# Designing a minibinder against the sugar epimerase YhfK

The starting design is a helical minibinder of 76 residues that lays its first helix against the bacterial sugar epimerase YhfK. All structures and binding effects described here are computed, not measured.

Target sequence: MENILVAGANGTTGKQIVALLHKSENFNPIAMVRKEEQQTFFKNQNIETVLGDLTNNVDAAFSSTIDRVIFAAGSGGKDVICVDQEGAKKMIDDSKKANVKKFVMLSSMGADKPEEATQLVEYLKAKHNADEYLKNSGLNYSIVRPGTLTNDSQLEMIELQQKLNKHGEISRADVAQTLVQSLEDKTAPNATFEIIKGATSIQKALNKIS

Starting design: MSKEEGEEVLHQIIIRLSLNDELTENQEEFKSLIKELAKNIDDDEKSEELIKKILKLIDGQSEDIKKMFEFYVKNR

Modelled complex:
Amino acid sequence: MENILVAGANGTTGKQIVALLHKSENFNPIAMVRKEEQQTFFKNQNIETVLGDLTNNVDAAFSSTIDRVIFAAGSGGKDVICVDQEGAKKMIDDSKKANVKKFVMLSSMGADKPEEATQLVEYLKAKHNADEYLKNSGLNYSIVRPGTLTNDSQLEMIELQQKLNKHGEISRADVAQTLVQSLEDKTAPNATFEIIKGATSIQKALNKIS
Amino acid sequence: MSKEEGEEVLHQIIIRLSLNDELTENQEEFKSLIKELAKNIDDDEKSEELIKKILKLIDGQSEDIKKMFEFYVKNR
């Protein structure tokens, strides 16, 4: 059983990622949370936790053996440089030191050309810079760029392309499924791709870029 | 600014709202009206009506969302 460190575990997407991993036969989730009180939700479900604040030092999150990382943290647009950009870089650096087998990044549609946005430039630049840092790290990775997030029920059906060239929505549940299914070494290896709600199963869509 | 550019600004507001894990009822209503405005961007009368409704909810939004919508209104 492999240990999966989940950054952003206390967020709505993060909690769903951890739940999926906890049900799996092959993965043991380690929920990285910022505050001690956030540990209770996970510990009550017998899910391992670690304290790590992305605005500070996160080295303690790697004190146990970590096989793979899912980075699903974000600041909600409030602290994109410290959390979304520099927090990701710290996790990538520590992942390299720990010989992490795969790093799966939750990014955003538009992060490929952030300068084309008029209003979300800082957010998309932070995601772009984190994505590029990961691409240049030497880690095996998948970078998932979802469209507009919703809290709708899961469909397990997406549209996936390297570039979609259209707007679309996708539930956090289906984003969580896509991130978890991207953990395997041979699934979407070193791939950056966009997802929205669609008509192809997540597994089949990922296989096409694997 | 063009209607296409205006629509893109409205989509960016929707994306920004979507970054919040949970929205209040005020924020959900605001998001819904922004979506409707984007769909009706070519209908000047409907757009003006929707803008008035959206502005009634603006105080319930974060400062960055307020600035984004005010930018849209000023430049549309």

Along binder helix 1, Glu8 and His11 meet target His167, while Val9, Gln12, Ile15 and Arg16 gather around the target loop bearing Gln119 and Leu120. Binder Ser18 rests on target Leu149, and binder Leu19 on target Gly76 and Tyr123. In the following binder loop, Asn20 and Asp21 engage target Arg172. From other helices, binder Lys35 pairs with target Glu169, and binder Met68 and Phe71 lean on target Gln119.

Each variant mutates the incumbent, the best binder so far, and is compared with it.

## 1. Position 38

What does changing alanine 38 to isoleucine do?

Result: It is predicted to improve binding greatly, and this variant becomes the incumbent. Neither side chain at this helix 2 position keeps contact with the target, so direct contacts do not explain the gain. The larger hydrophobic group may stabilize the binder's own fold.

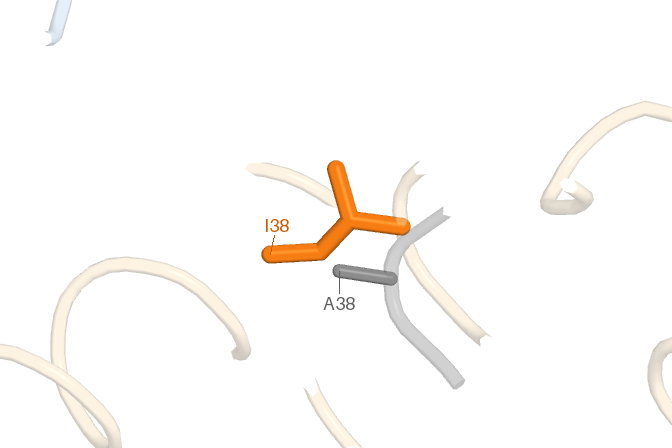
Alanine 38 to isoleucine, with the old side chain gray and the new one orange; target residues, blue in close-ups, are too distant to appear. The close-ups each come from a single predicted structure, whose polar contacts are dashed; some don't hold up in repeat predictions, and the text doesn't count them.

## 2. Position 12

How does glutamine 12 to glutamate fare?

Result: Predicted binding is sharply reduced, so Gln12 stays. Glutamine nestles against target Ala117, Gln119 and Leu120 and hydrogen bonds to the backbone from Thr118 to Leu120. Glutamate has a similar shape but lacks the amide's hydrogen bond donor, which may matter at this reach. The variant cannot be placed reliably on the target.

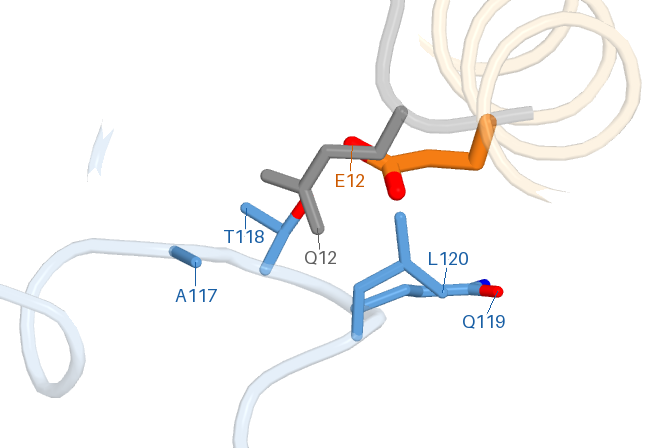
Glutamine 12 to glutamate, beside target Ala117, Thr118, Gln119 and Leu120.

## 3. Position 21

What follows from mutating aspartate 21 to glutamate?

Result: The mutation is predicted to be roughly neutral and is not kept. Both acids hydrogen bond to target Thr12 and, through their backbone, to target Asn151. The longer glutamate loses the salt bridge to target Arg172 but reaches target Gly11, perhaps an even trade.

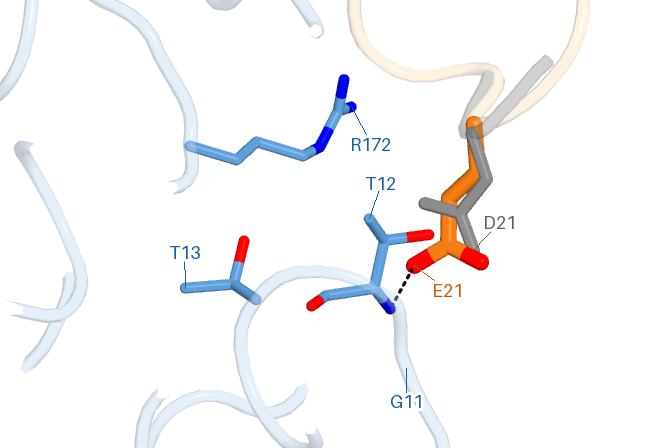
Aspartate 21 to glutamate, with target Gly11, Thr12, Thr13 and Arg172.

## 4. Position 11

What is the effect of histidine 11 to asparagine?

Result: The variant is predicted to bind far worse, leaving the incumbent in place. Binder His11 lies against target His167, and a small amide may be a poor substitute for its ring. The variant's position on the target is too uncertain to assign contacts.

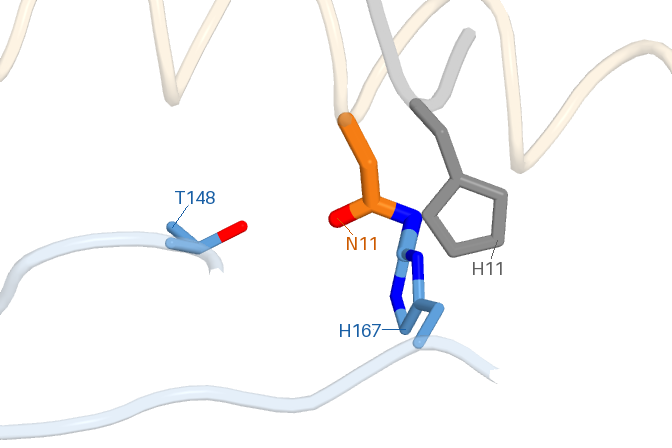
Histidine 11 to asparagine, near target Thr148 and His167.

## 5. Position 20

How does the design respond to asparagine 20 to leucine?

Result: Predicted affinity is much lower, and Asn20 is retained. This loop residue hydrogen bonds to target Arg172 through its backbone, which leucine could also do in principle. Asparagine, however, adopts turn conformations that leucine disfavors, so loop shape may be the cause. No dependable bound structure emerges to check this.

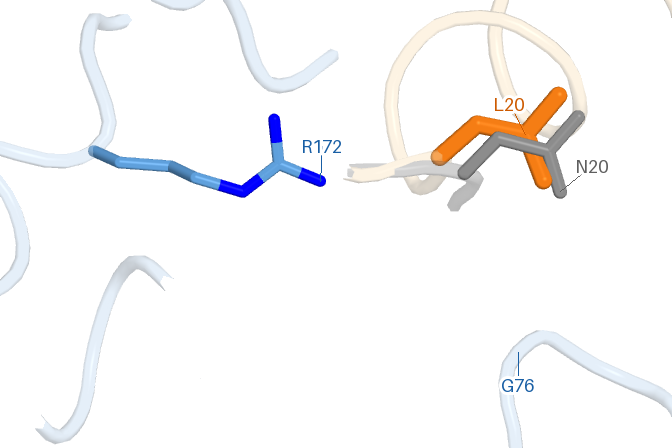
Asparagine 20 to leucine, overlaid on the earlier design's pose, with target Gly76 and Arg172.

## 6. Position 12

What happens on changing glutamine 12 to aspartate?

Result: Predicted binding is essentially unchanged, and the incumbent stands. Aspartate still touches target Gln119 and Leu120, but of glutamine's backbone hydrogen bonds it keeps only that to Gln119. Binder Arg16 gains a bond to the target Gly76 backbone, possibly compensating. Negative charge alone therefore seems not to explain the glutamate result.

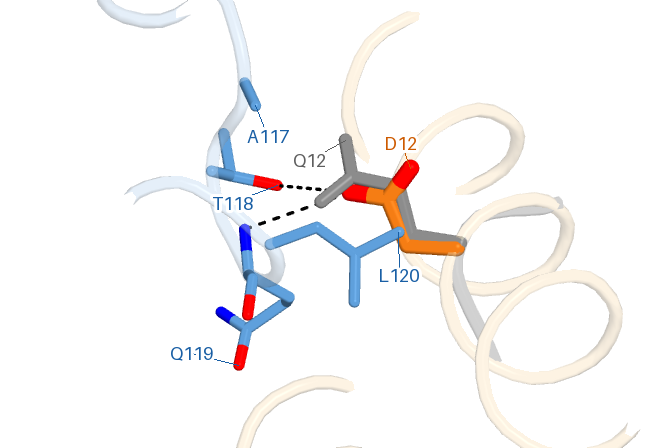
Glutamine 12 to aspartate, alongside target Ala117 through Leu120.

## 7. Position 68

What does methionine 68 to leucine do?

Result: It is predicted to impair binding severely and is dropped. From helix 4, Met68 contacts target Gln119, whereas the leucine variant has no trustworthy placement. Both residues are hydrophobic, so methionine's length and flexibility may be what counts.

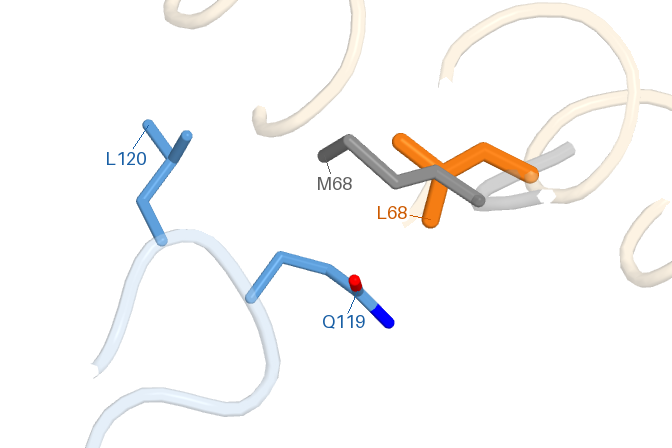
Methionine 68 to leucine, next to target Gln119 and Leu120.

## 8. Position 18

How does serine 18 to leucine turn out?

Result: This mutation is predicted to be strongly deleterious, so serine remains. At the end of helix 1, Ser18 sits against target Leu149 while its backbone hydrogen bonds to target Arg172. Leucine may be too bulky for that close approach, although the modelled complex is too uncertain to show a clash.

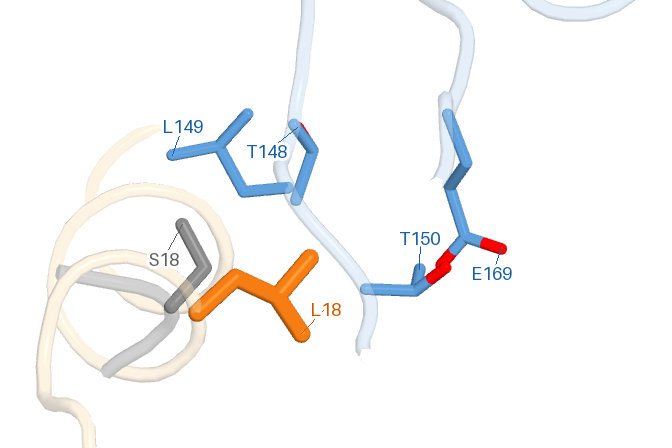
Serine 18 to leucine, superimposed on the earlier design's pose, with target Thr148, Leu149, Thr150 and Glu169.

## 9. Position 18

What comes of mutating serine 18 to glutamate?

Result: Predicted affinity is far lower, and the variant is set aside. No reliable arrangement replaces serine's contacts with target Leu149 and Arg172. Crowding would fit both this result and leucine's, and nearby target Glu169 could add charge repulsion.

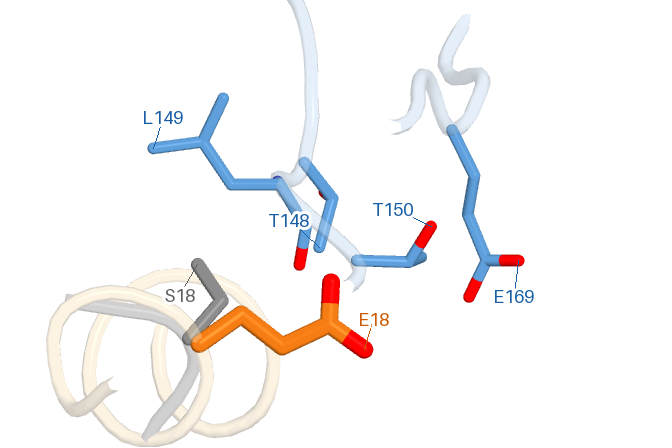
Serine 18 to glutamate, laid over the earlier design's pose, near target Leu149 and Glu169.

## 10. Position 21

What is the effect of aspartate 21 to tyrosine?

Result: The variant is predicted to bind much worse and is not adopted. Aspartate links target Thr12, Asn151 and Arg172, while the tyrosine variant finds no convincing fit. Since glutamate is tolerated, the site probably suits an acid better than a bulky neutral ring.

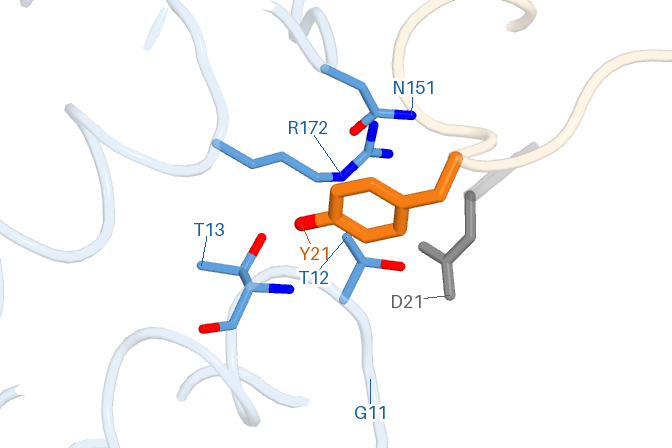
Aspartate 21 to tyrosine, overlaid on the earlier design's pose, with target Thr12, Asn151 and Arg172.

## 11. Position 11

How does histidine 11 to leucine fare?

Result: Predicted binding is greatly reduced, so His11 stays. Leucine touches target His167 as histidine does, and binder Arg16 even gains a hydrogen bond to the target Gly76 backbone. These contacts do not explain the loss, though a preference for a flat ring would also fit the asparagine result.

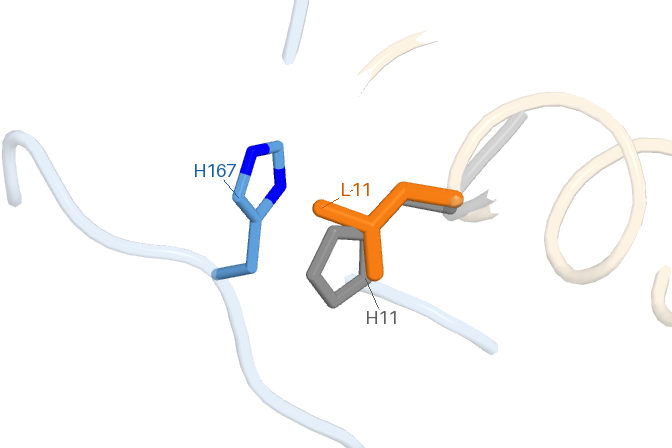
Histidine 11 to leucine, beside target His167.

## 12. Position 15

What happens on changing isoleucine 15 to methionine?

Result: Predicted affinity is higher, and the variant, which also carries Ile38, becomes the incumbent. Both side chains contact target Leu120 from helix 1, but flexible, unbranched methionine may fit it better. Binder Arg16 gains its bond to the target Gly76 backbone, although that also appears in variants that bring no benefit.

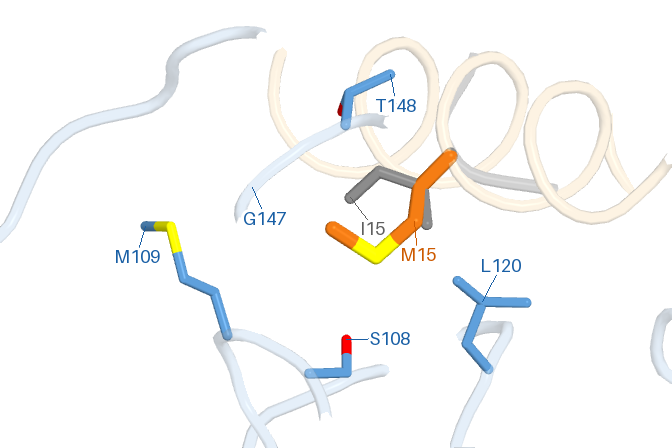
Isoleucine 15 to methionine, among target Ser108, Met109, Leu120, Gly147 and Thr148.

## 13. Position 11

What does histidine 11 to asparagine do in the present incumbent?

Result: It is predicted to impair binding, and histidine is kept. This time asparagine can be placed, maintaining contact with target His167 and adding a hydrogen bond to it. That bond apparently does not make up for the missing ring.

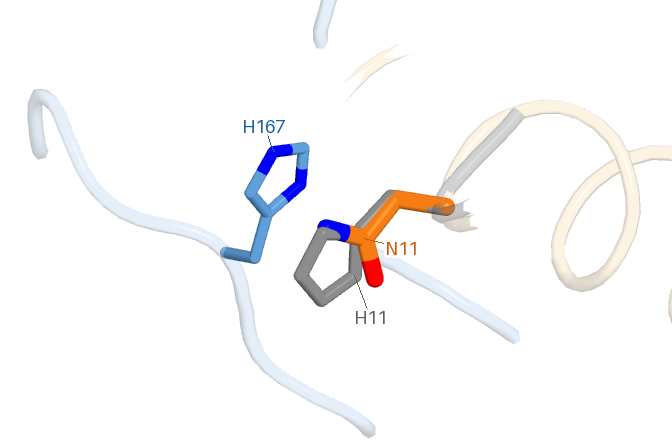
Histidine 11 to asparagine, with target His167.

## 14. Position 21

How does the present incumbent respond to aspartate 21 to glutamate?

Result: Predicted binding is about the same, so Asp21 remains. Glutamate again exchanges the target Arg172 salt bridge for contact with target Gly11. Binder Ser18 gains a hydrogen bond to the target Leu149 backbone, while bonds from binder Gln12 to target Leu120 and from binder Asn20 to target Arg172 disappear. The changes seem to balance.

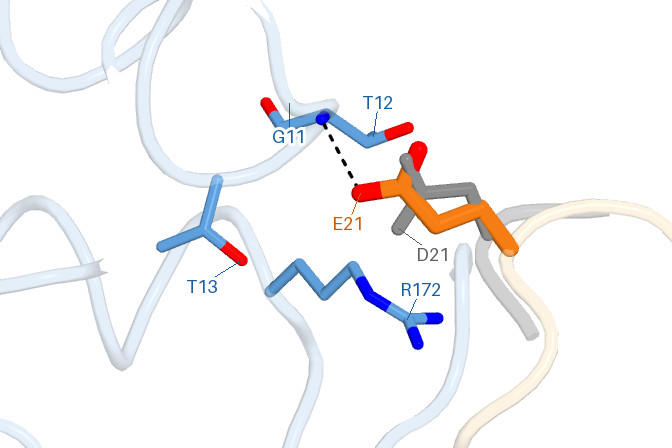
Aspartate 21 to glutamate, near target Gly11, Thr12, Thr13 and Arg172.

## 15. Position 15

What follows from mutating methionine 15 to glutamine?

Result: The change is predicted to be deleterious and is not carried forward. Glutamine preserves the contact with target Leu120 and adds a hydrogen bond to target Ser108. Stripping water from a polar amide beside that leucine may cost more than the bond returns.

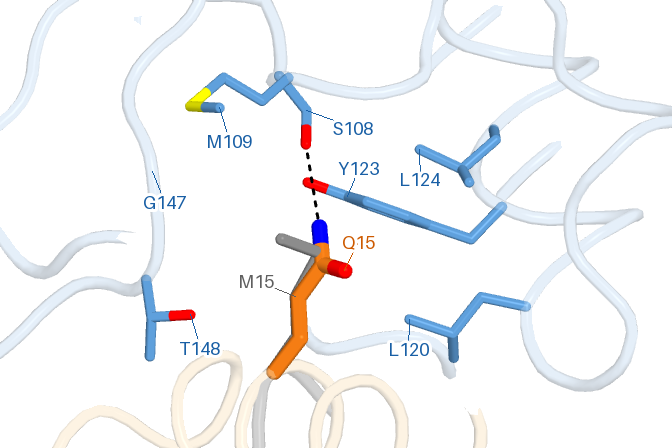
Methionine 15 to glutamine, with target residues including Ser108, Met109, Leu120 and Tyr123.

## 16. Position 12

How does glutamine 12 to asparagine turn out?

Result: The variant is predicted to bind worse, and the incumbent holds. Asparagine touches only target Gln119, losing the contacts with Ala117 and Leu120 and all of glutamine's hydrogen bonds to that loop. Binder Met15 newly reaches target Tyr123. The lost bonds probably matter, but length alone is no explanation, since equally short aspartate is tolerated.

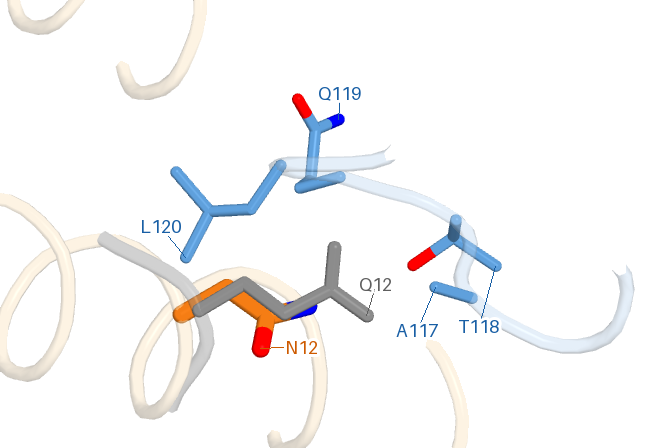
Glutamine 12 to asparagine, beside target Ala117, Thr118, Gln119 and Leu120.

## The final design and what the target wants

The best design combines alanine 38 to isoleucine with isoleucine 15 to methionine. It is predicted to bind far better than the start, and its interface is modelled with confidence.

Final design: MSKEEGEEVLHQIIMRLSLNDELTENQEEFKSLIKELIKNIDDDEKSEELIKKILKLIDGQSEDIKKMFEFYVKNR

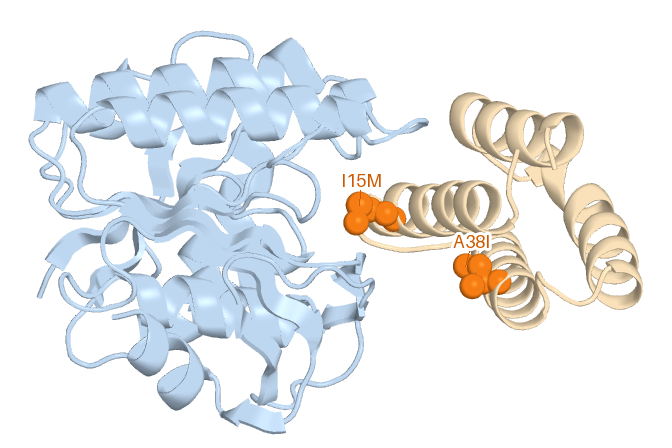
The final complex, with the target pale blue, the binder pale orange, and binder Met15 and Ile38 as orange spheres.

The predictions favor an interface carried by binder helix 1 and the loop after it. They prefer histidine at 11 against target His167, a side chain at 12 that hydrogen bonds to the backbone around target Gln119 (glutamine, with aspartate tolerated), and flexible, hydrophobic methionine at 15 against target Leu120. Further along, they favor small serine at 18, asparagine at 20, and either acid at 21 beside target Thr12. Methionine is preferred to leucine at 68, and isoleucine at 38 gives the largest predicted gain without steadily touching the target.

They disfavor larger residues at 18, leucine at 20, tyrosine at 21, glutamate or asparagine at 12, leucine or asparagine at 11, and glutamine at 15. At both 11 and 15, an added hydrogen bond comes with lower predicted affinity, which suggests that a well-fitting side chain is worth more there than an extra polar contact.